Reading a minibinder interface through its mutants

The target is a bacterial group II intron maturase-specific domain-containing protein.

Target sequence: MARFKERVRKLTSRTRGISLVGMVHDLAEYLREWIGYFGRCETPEVLDKLEKWLRRRLRSMVWKQWKRGTTRYRELRKRGIAAQDAAKTAGSSDGPWHLANTPALKIALSNTYFASLGLPELTAHG

Starting binder sequence: HLSEQERKDLASILSQAEFLKESGDEEGYEFAKAVLKLFLAGKTKAYRDFLGFLKAFAEIDKEDDAEDAQ

Every structure and binding outcome here comes from computation, and none from experiment.

1. The takeaway for D68E is that predicted binding deteriorates. Near the end of the binder's third helix, D68 rests against target G95 and P96, whereas glutamate touches only P96. The charge is unchanged, so the longer side chain may simply fit less well in this setting. The starting design remains the parent sequence, the best so far and the basis for the next mutant.

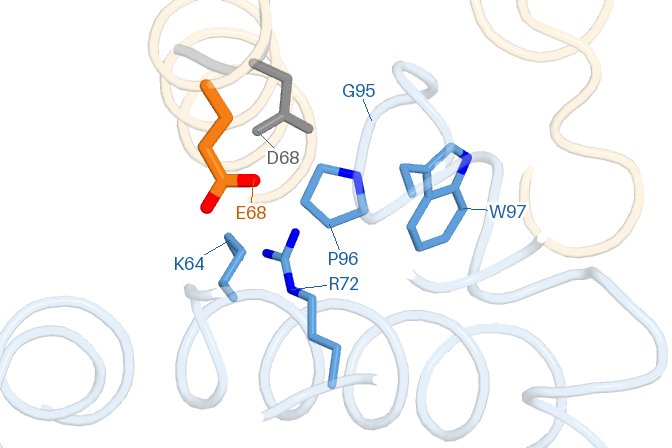
D68E near target K64, G95 and P96, with the old side chain in gray, the new one in orange and target residues in blue. These views use one predicted model apiece and draw its polar contacts as dashes; the discussion ignores those that don't recur across predictions.

2. The D49F mutant is predicted to bind far more avidly than the parent sequence. In helix 3, the aspartate lies against target W34 and F38, while phenylalanine meets target F4, Y30 and W34. This aromatic surface probably suits a nonpolar group better than a carboxylate, which is costly to remove from water. Binder R48 also gains contact with target M1, and binder D68 forms a salt bridge with target K64. D49F is carried forward.

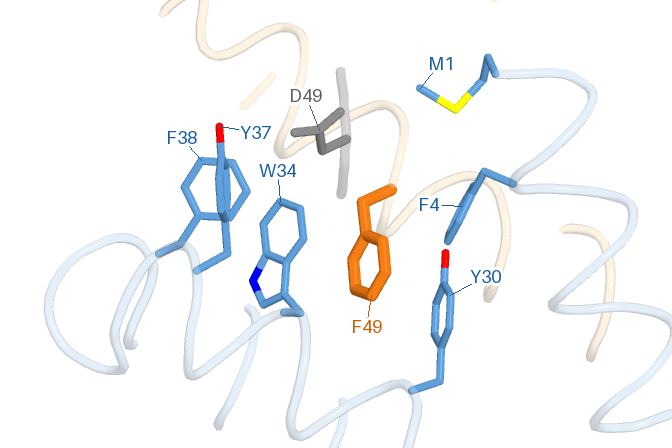
D49F among target F4, Y30, W34 and F38.

3. D61Y, in helix 3, has a neutral influence on modelled binding. The aspartate forms a salt bridge with target R57, and tyrosine leans against that same arginine. The new packing may roughly repay the lost charge pairing. The parent sequence keeps D61.

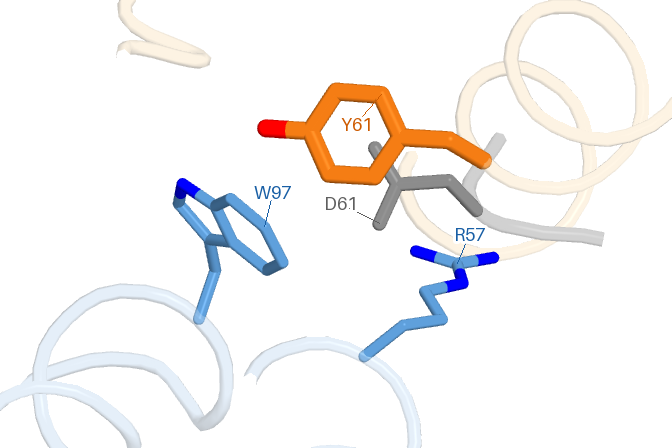
D61Y with target R57 and W97.

4. For K43A, the computed call is neutral. This binder loop lysine only grazes target E42, and alanine has no lasting contact with the target. Opposite charges nearby need not form a useful pair, and here there seems little to lose. The mutation is not kept.

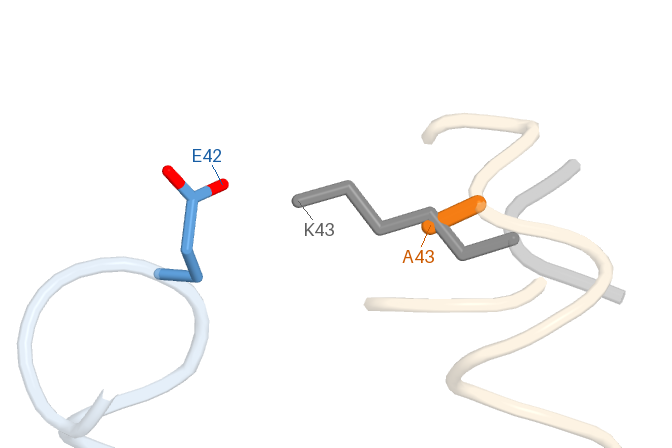
K43A beside target E42.

5. With I60L, predicted binding holds steady. The helix 3 isoleucine touches target T12, while leucine finds no stable partner. Binder F49 and F53 also lose contact with target F4, suggesting that these interactions are dispensable here. I60 stays.

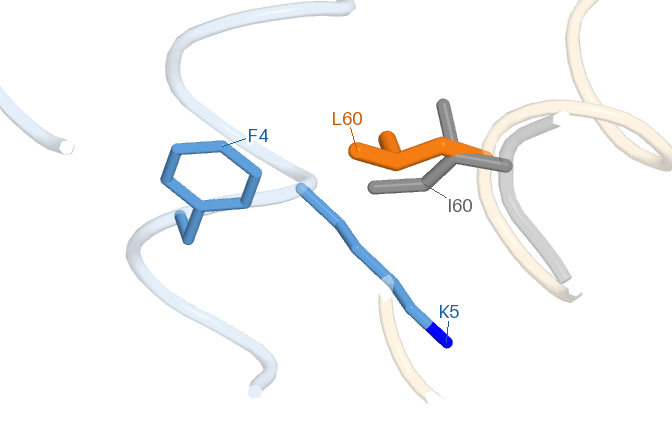
I60L near target F4 and K5, with the old binder laid onto the new pose.

6. The F49L mutant is expected to bind about as well as the parent sequence. Leucine gives up the ring's contacts with target F4 and Y30, keeps W34 and adds F38. Read alongside D49F, this suggests that binder position 49 benefits from a sizeable hydrophobic side chain, which need not be aromatic. F49 is retained.

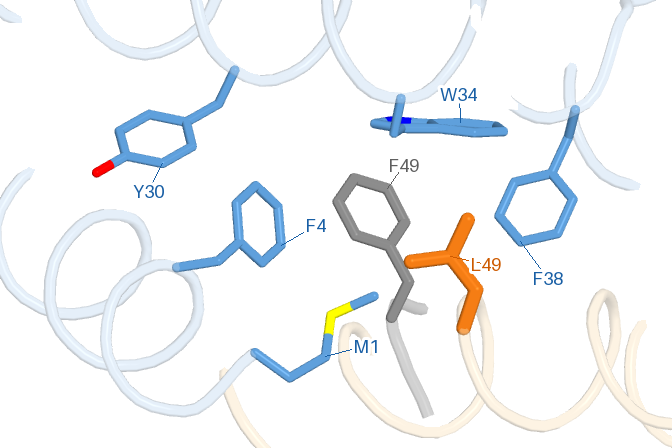
F49L among target F4, Y30, W34 and F38.

7. E27F, in helix 2, neither favors nor disfavors predicted binding. Both side chains lie along target K52, W53 and R56, but only glutamate makes a salt bridge with R56. A ring against the tryptophan and the long basic side chains may compensate for that loss. The parent sequence is unchanged.

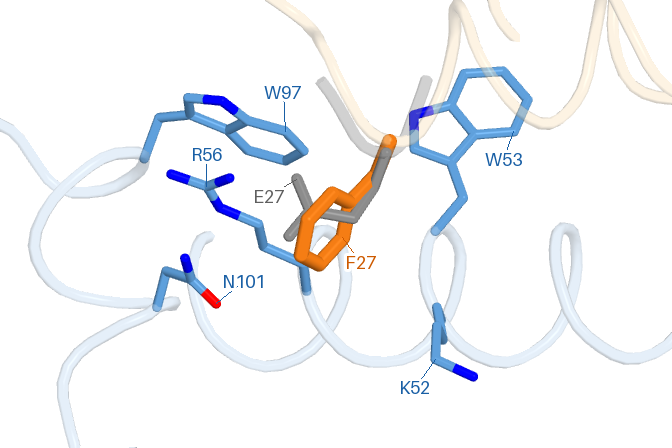
E27F with target K52, W53 and R56.

8. The computed verdict on F31I is unfavorable. From helix 2, F31 spans target V46, K49, L50 and W53. Isoleucine loses V46, and neighboring contacts go too: binder E27 leaves target K52 and W53, and binder E30 leaves target K49. Hydrophobicity alone appears insufficient, with the broad ring filling this site better than a smaller, branched group. F31 stays.

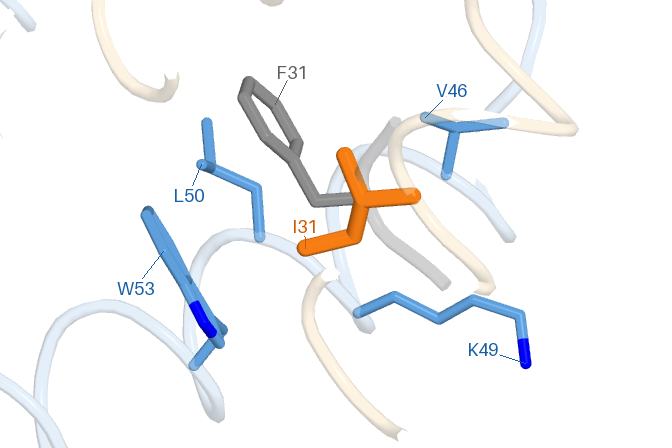
F31I among target V46, K49, L50 and W53.

9. When D68E is made in the parent sequence carrying F49, predicted binding holds steady. Here D68 pairs with target K64 and touches P96, whereas glutamate merely brushes K64. A new salt bridge between binder E63 and target R9 may offset the loss. The mutation is not kept, but comparison with the first mutant shows that an outcome can depend on the surrounding sequence.

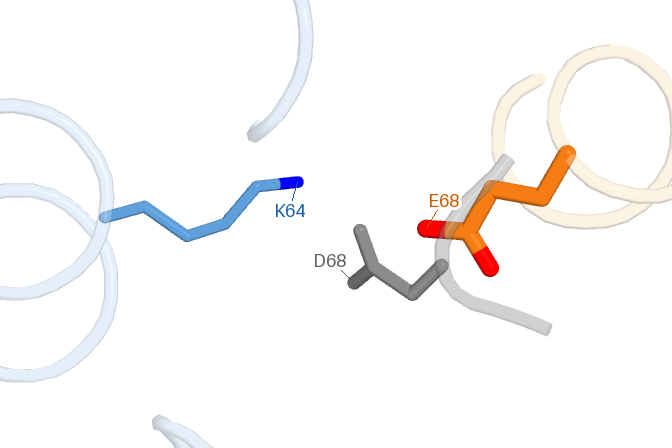
D68E beside target K64, with the old binder laid onto the new pose.

10. The D61F mutant is predicted to bind more avidly than the parent sequence. Phenylalanine trades the salt bridge to target R57 for packing against W53, R57 and M61. Meanwhile, binder D25 pairs with target R57, and binder K45 gains a hydrogen bond to target Y37. The benefit could come from the ring or from these rearrangements, and the neutral result with tyrosine shows that an aromatic group does not guarantee it. D61F is carried forward.

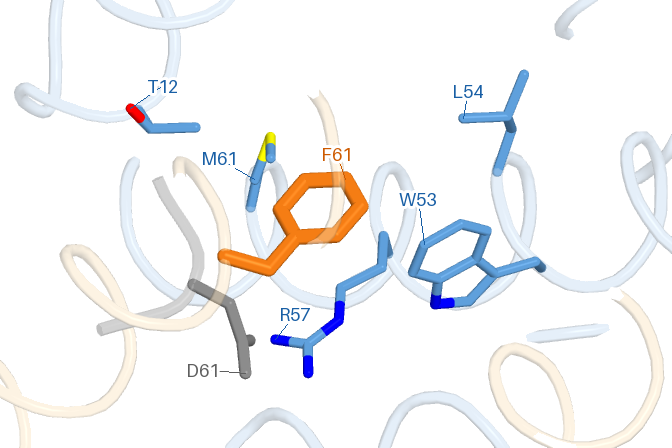
D61F with target W53, R57 and M61.

11. K45W, early in helix 3, has a neutral influence on predicted binding. The lysine donates a hydrogen bond to target Y37 and touches F38, while tryptophan lies against both rings. Aromatic packing apparently substitutes for the polar interaction without improving on it. K45 remains.

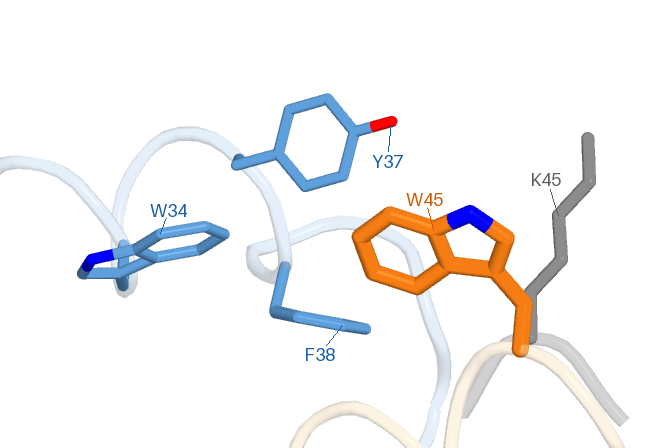
K45W near target W34, Y37 and F38.

12. For I60A, the modelled effect on binding is neutral. In this parent sequence, isoleucine reaches target V8, R9 and T12, and alanine retains only T12. Together with I60L, this implies that the position contributes little, even though it sits at the interface. The mutation is not adopted.

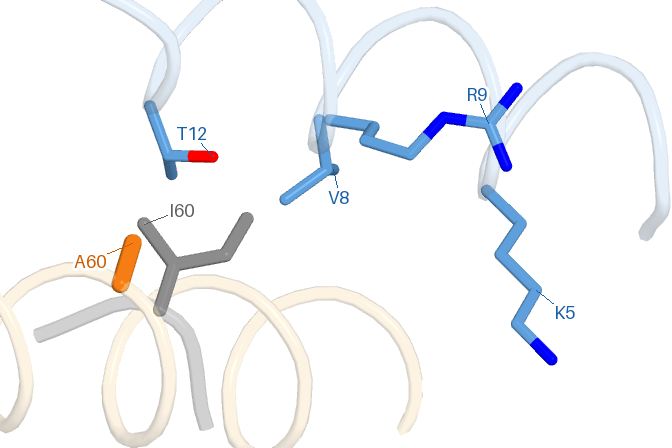
I60A with target V8, R9 and T12.

13. The takeaway for D68Y is that predicted binding stays about level. Tyrosine cannot keep the aspartate's salt bridge with target K64, but it still touches that lysine and adds target P96. The end of helix 3 seems able to exchange charge pairing for surface contact. D68 stays.

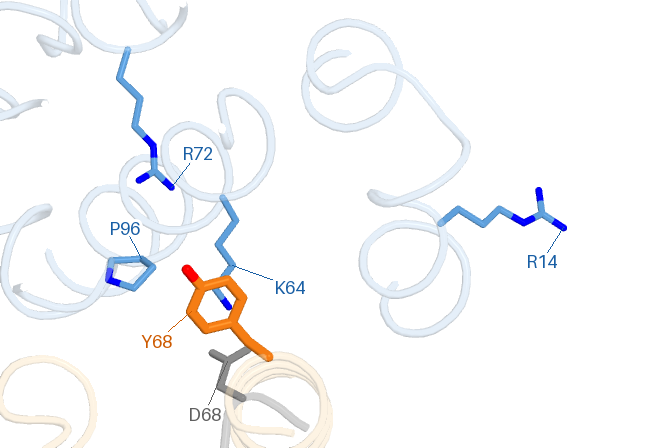
D68Y near target K64 and P96.

14. The D64N mutant is expected to bind much as the parent sequence does. Replacing this helix 3 carboxylate with a similarly sized amide removes a salt bridge to target K64 and leaves only a glancing contact with target M61. Binder D68 also pairs with that lysine, which may make the lost bridge redundant. D64 is retained.

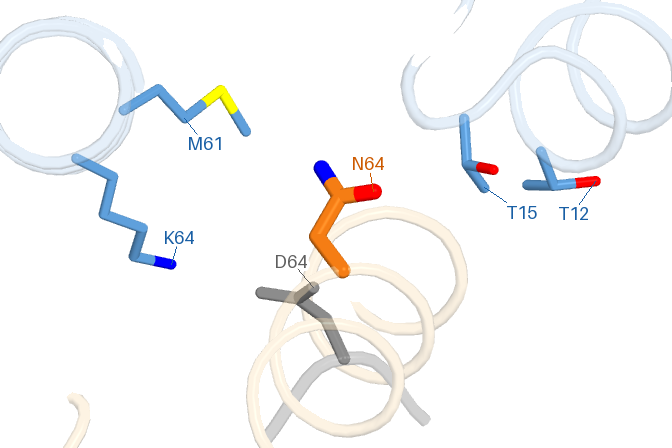
D64N with target M61 and K64.

15. F61A favors binding in the prediction. Alanine loses the ring's contacts with target W53 and M61 and touches only R57. Elsewhere, binder L20 gains target W53, binder A56 gains target V8, and binder F57 gains target R57. A small residue may let these neighbors settle more closely, so the earlier gain from D61F need not have depended on bulk. Of the residues tried here, the fully nonpolar ones fare best. A61 enters the parent sequence.

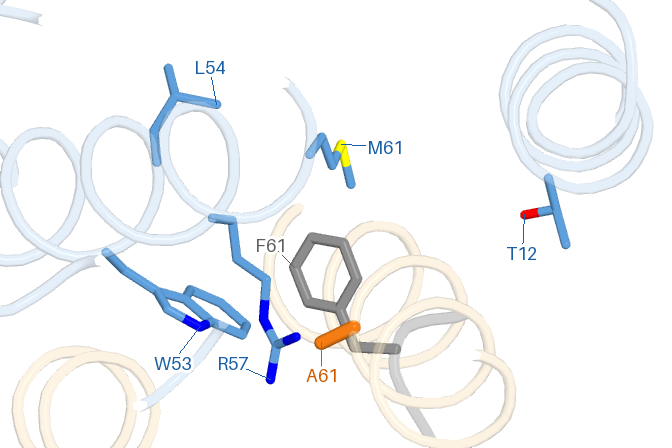
F61A with target W53, R57 and M61.

16. For D65F, the computed call is unfavorable. This helix 3 aspartate makes a salt bridge with target R57, while phenylalanine finds no consistent partner. Binder A61 and D64 also lose their packing against that arginine. The likely lesson is that giving up a charge pair is costly when no new contact replaces it. D65 stays.

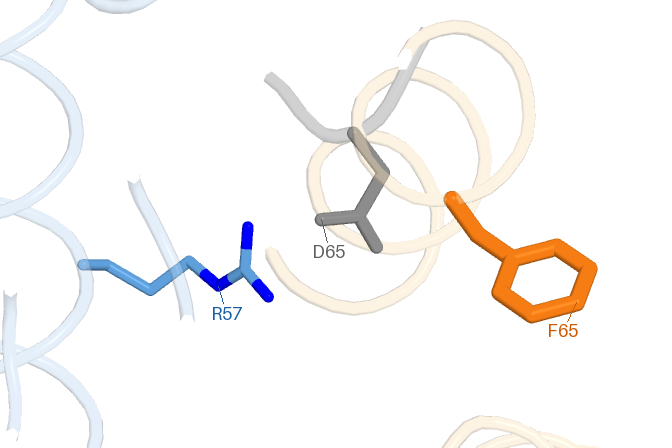
D65F beside target R57.

17. With F57I, predicted binding deteriorates. From helix 3, the phenylalanine reaches target W53, L54 and R57, but isoleucine keeps only W53. The binder shifts on the target, and its L20, D25 and F31 all lose their packing against target W53. New contacts with target K5, V8 and E45 do not make up the difference. The ring probably helps seat the wider interface, and F57 is retained.

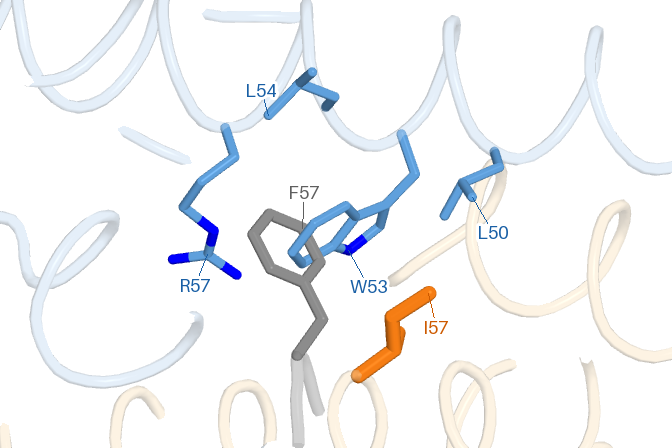
F57I among target L50, W53, L54 and R57.

18. The F31D mutant is predicted to bind far less avidly than the parent sequence. Phenylalanine covers target V46, K49, L50 and W53, but with aspartate the binder cannot be placed reliably, so no new contacts can be described. A short, charged group presumably suits this largely nonpolar patch poorly, despite the nearby lysine. As with F31I, the result points to a need for the large ring, and F31 stays.

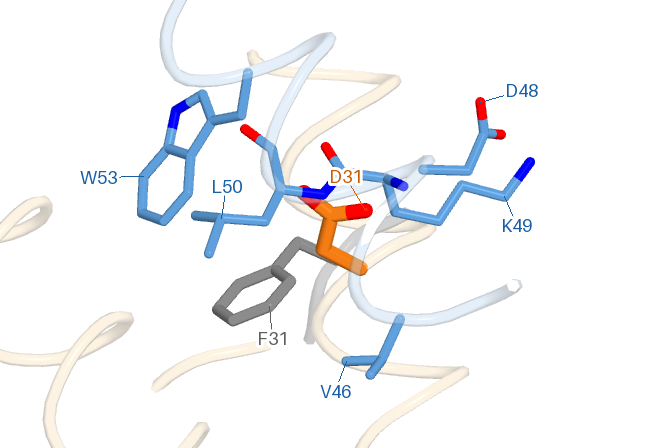
F31D near target V46, K49, L50 and W53, with the mutant laid onto the earlier design's pose.

19. D25I, in the loop between the binder's first two helices, strongly disfavors predicted binding. Aspartate nestles against target W53 and W97, accepts a hydrogen bond from W53 and forms a salt bridge with target R57. Isoleucine still touches both tryptophans but makes neither polar interaction, and binder E26 loses its salt bridge to target R56. The polar interactions thus appear to be what matters, even in aromatic surroundings. D25 is kept.

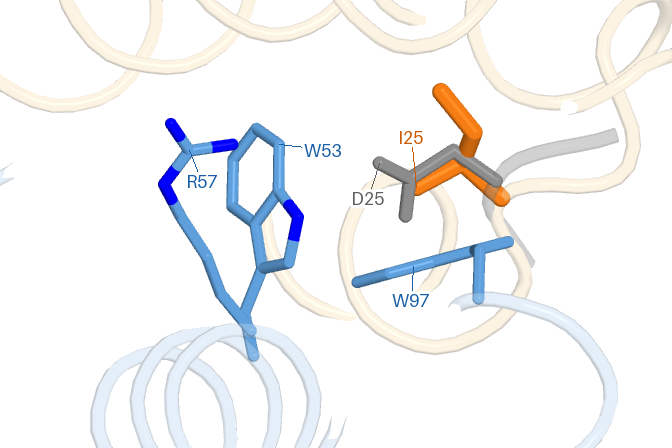
D25I with target W53, R57 and W97.

The best design of the series is D49F+D61A relative to the start, with position 61 passing through phenylalanine on the way. It is predicted to bind far better than the starting design, and its interface is modelled with confidence.

Final binder sequence: HLSEQERKDLASILSQAEFLKESGDEEGYEFAKAVLKLFLAGKTKAYRFFLGFLKAFAEIAKEDDAEDAQ

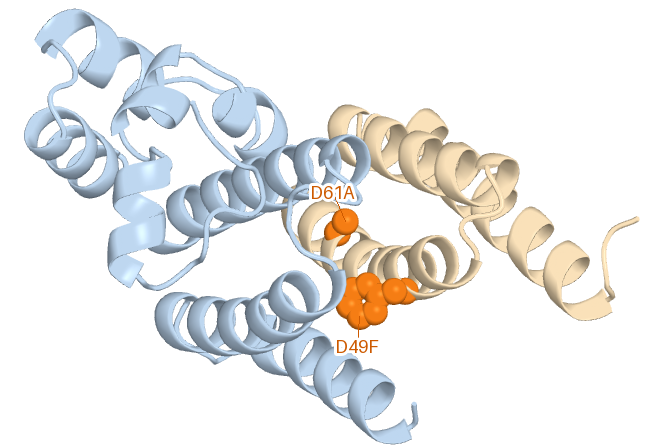
The whole final complex, with the target in pale blue, the binder in pale orange and the side chains that differ from the start as orange spheres.

The predictions favor a binder that covers the target's nonpolar helical surface with large hydrophobic side chains. Binder F31 and F57 both meet target W53, and isoleucine is an inadequate substitute for either. Binder position 49, facing the aromatic patch around target W34, does well with phenylalanine or leucine. Binder F50 and F53 also lie on this nonpolar surface, although no mutant tests them. At binder position 61, alanine is the best of the residues tried.

Among polar contacts, the predictions favor keeping binder D25, which links target W53 and R57, and binder D65, which also pairs with R57. Binder positions 27, 43, 45, 60 and 64 tolerate the mutations tried, as does 68 in the later parent sequences. The changes to avoid are aspartate at binder position 31 or 49, smaller side chains in place of the rings at 31 and 57, and hydrophobic replacements for the aspartates at 25 and 65.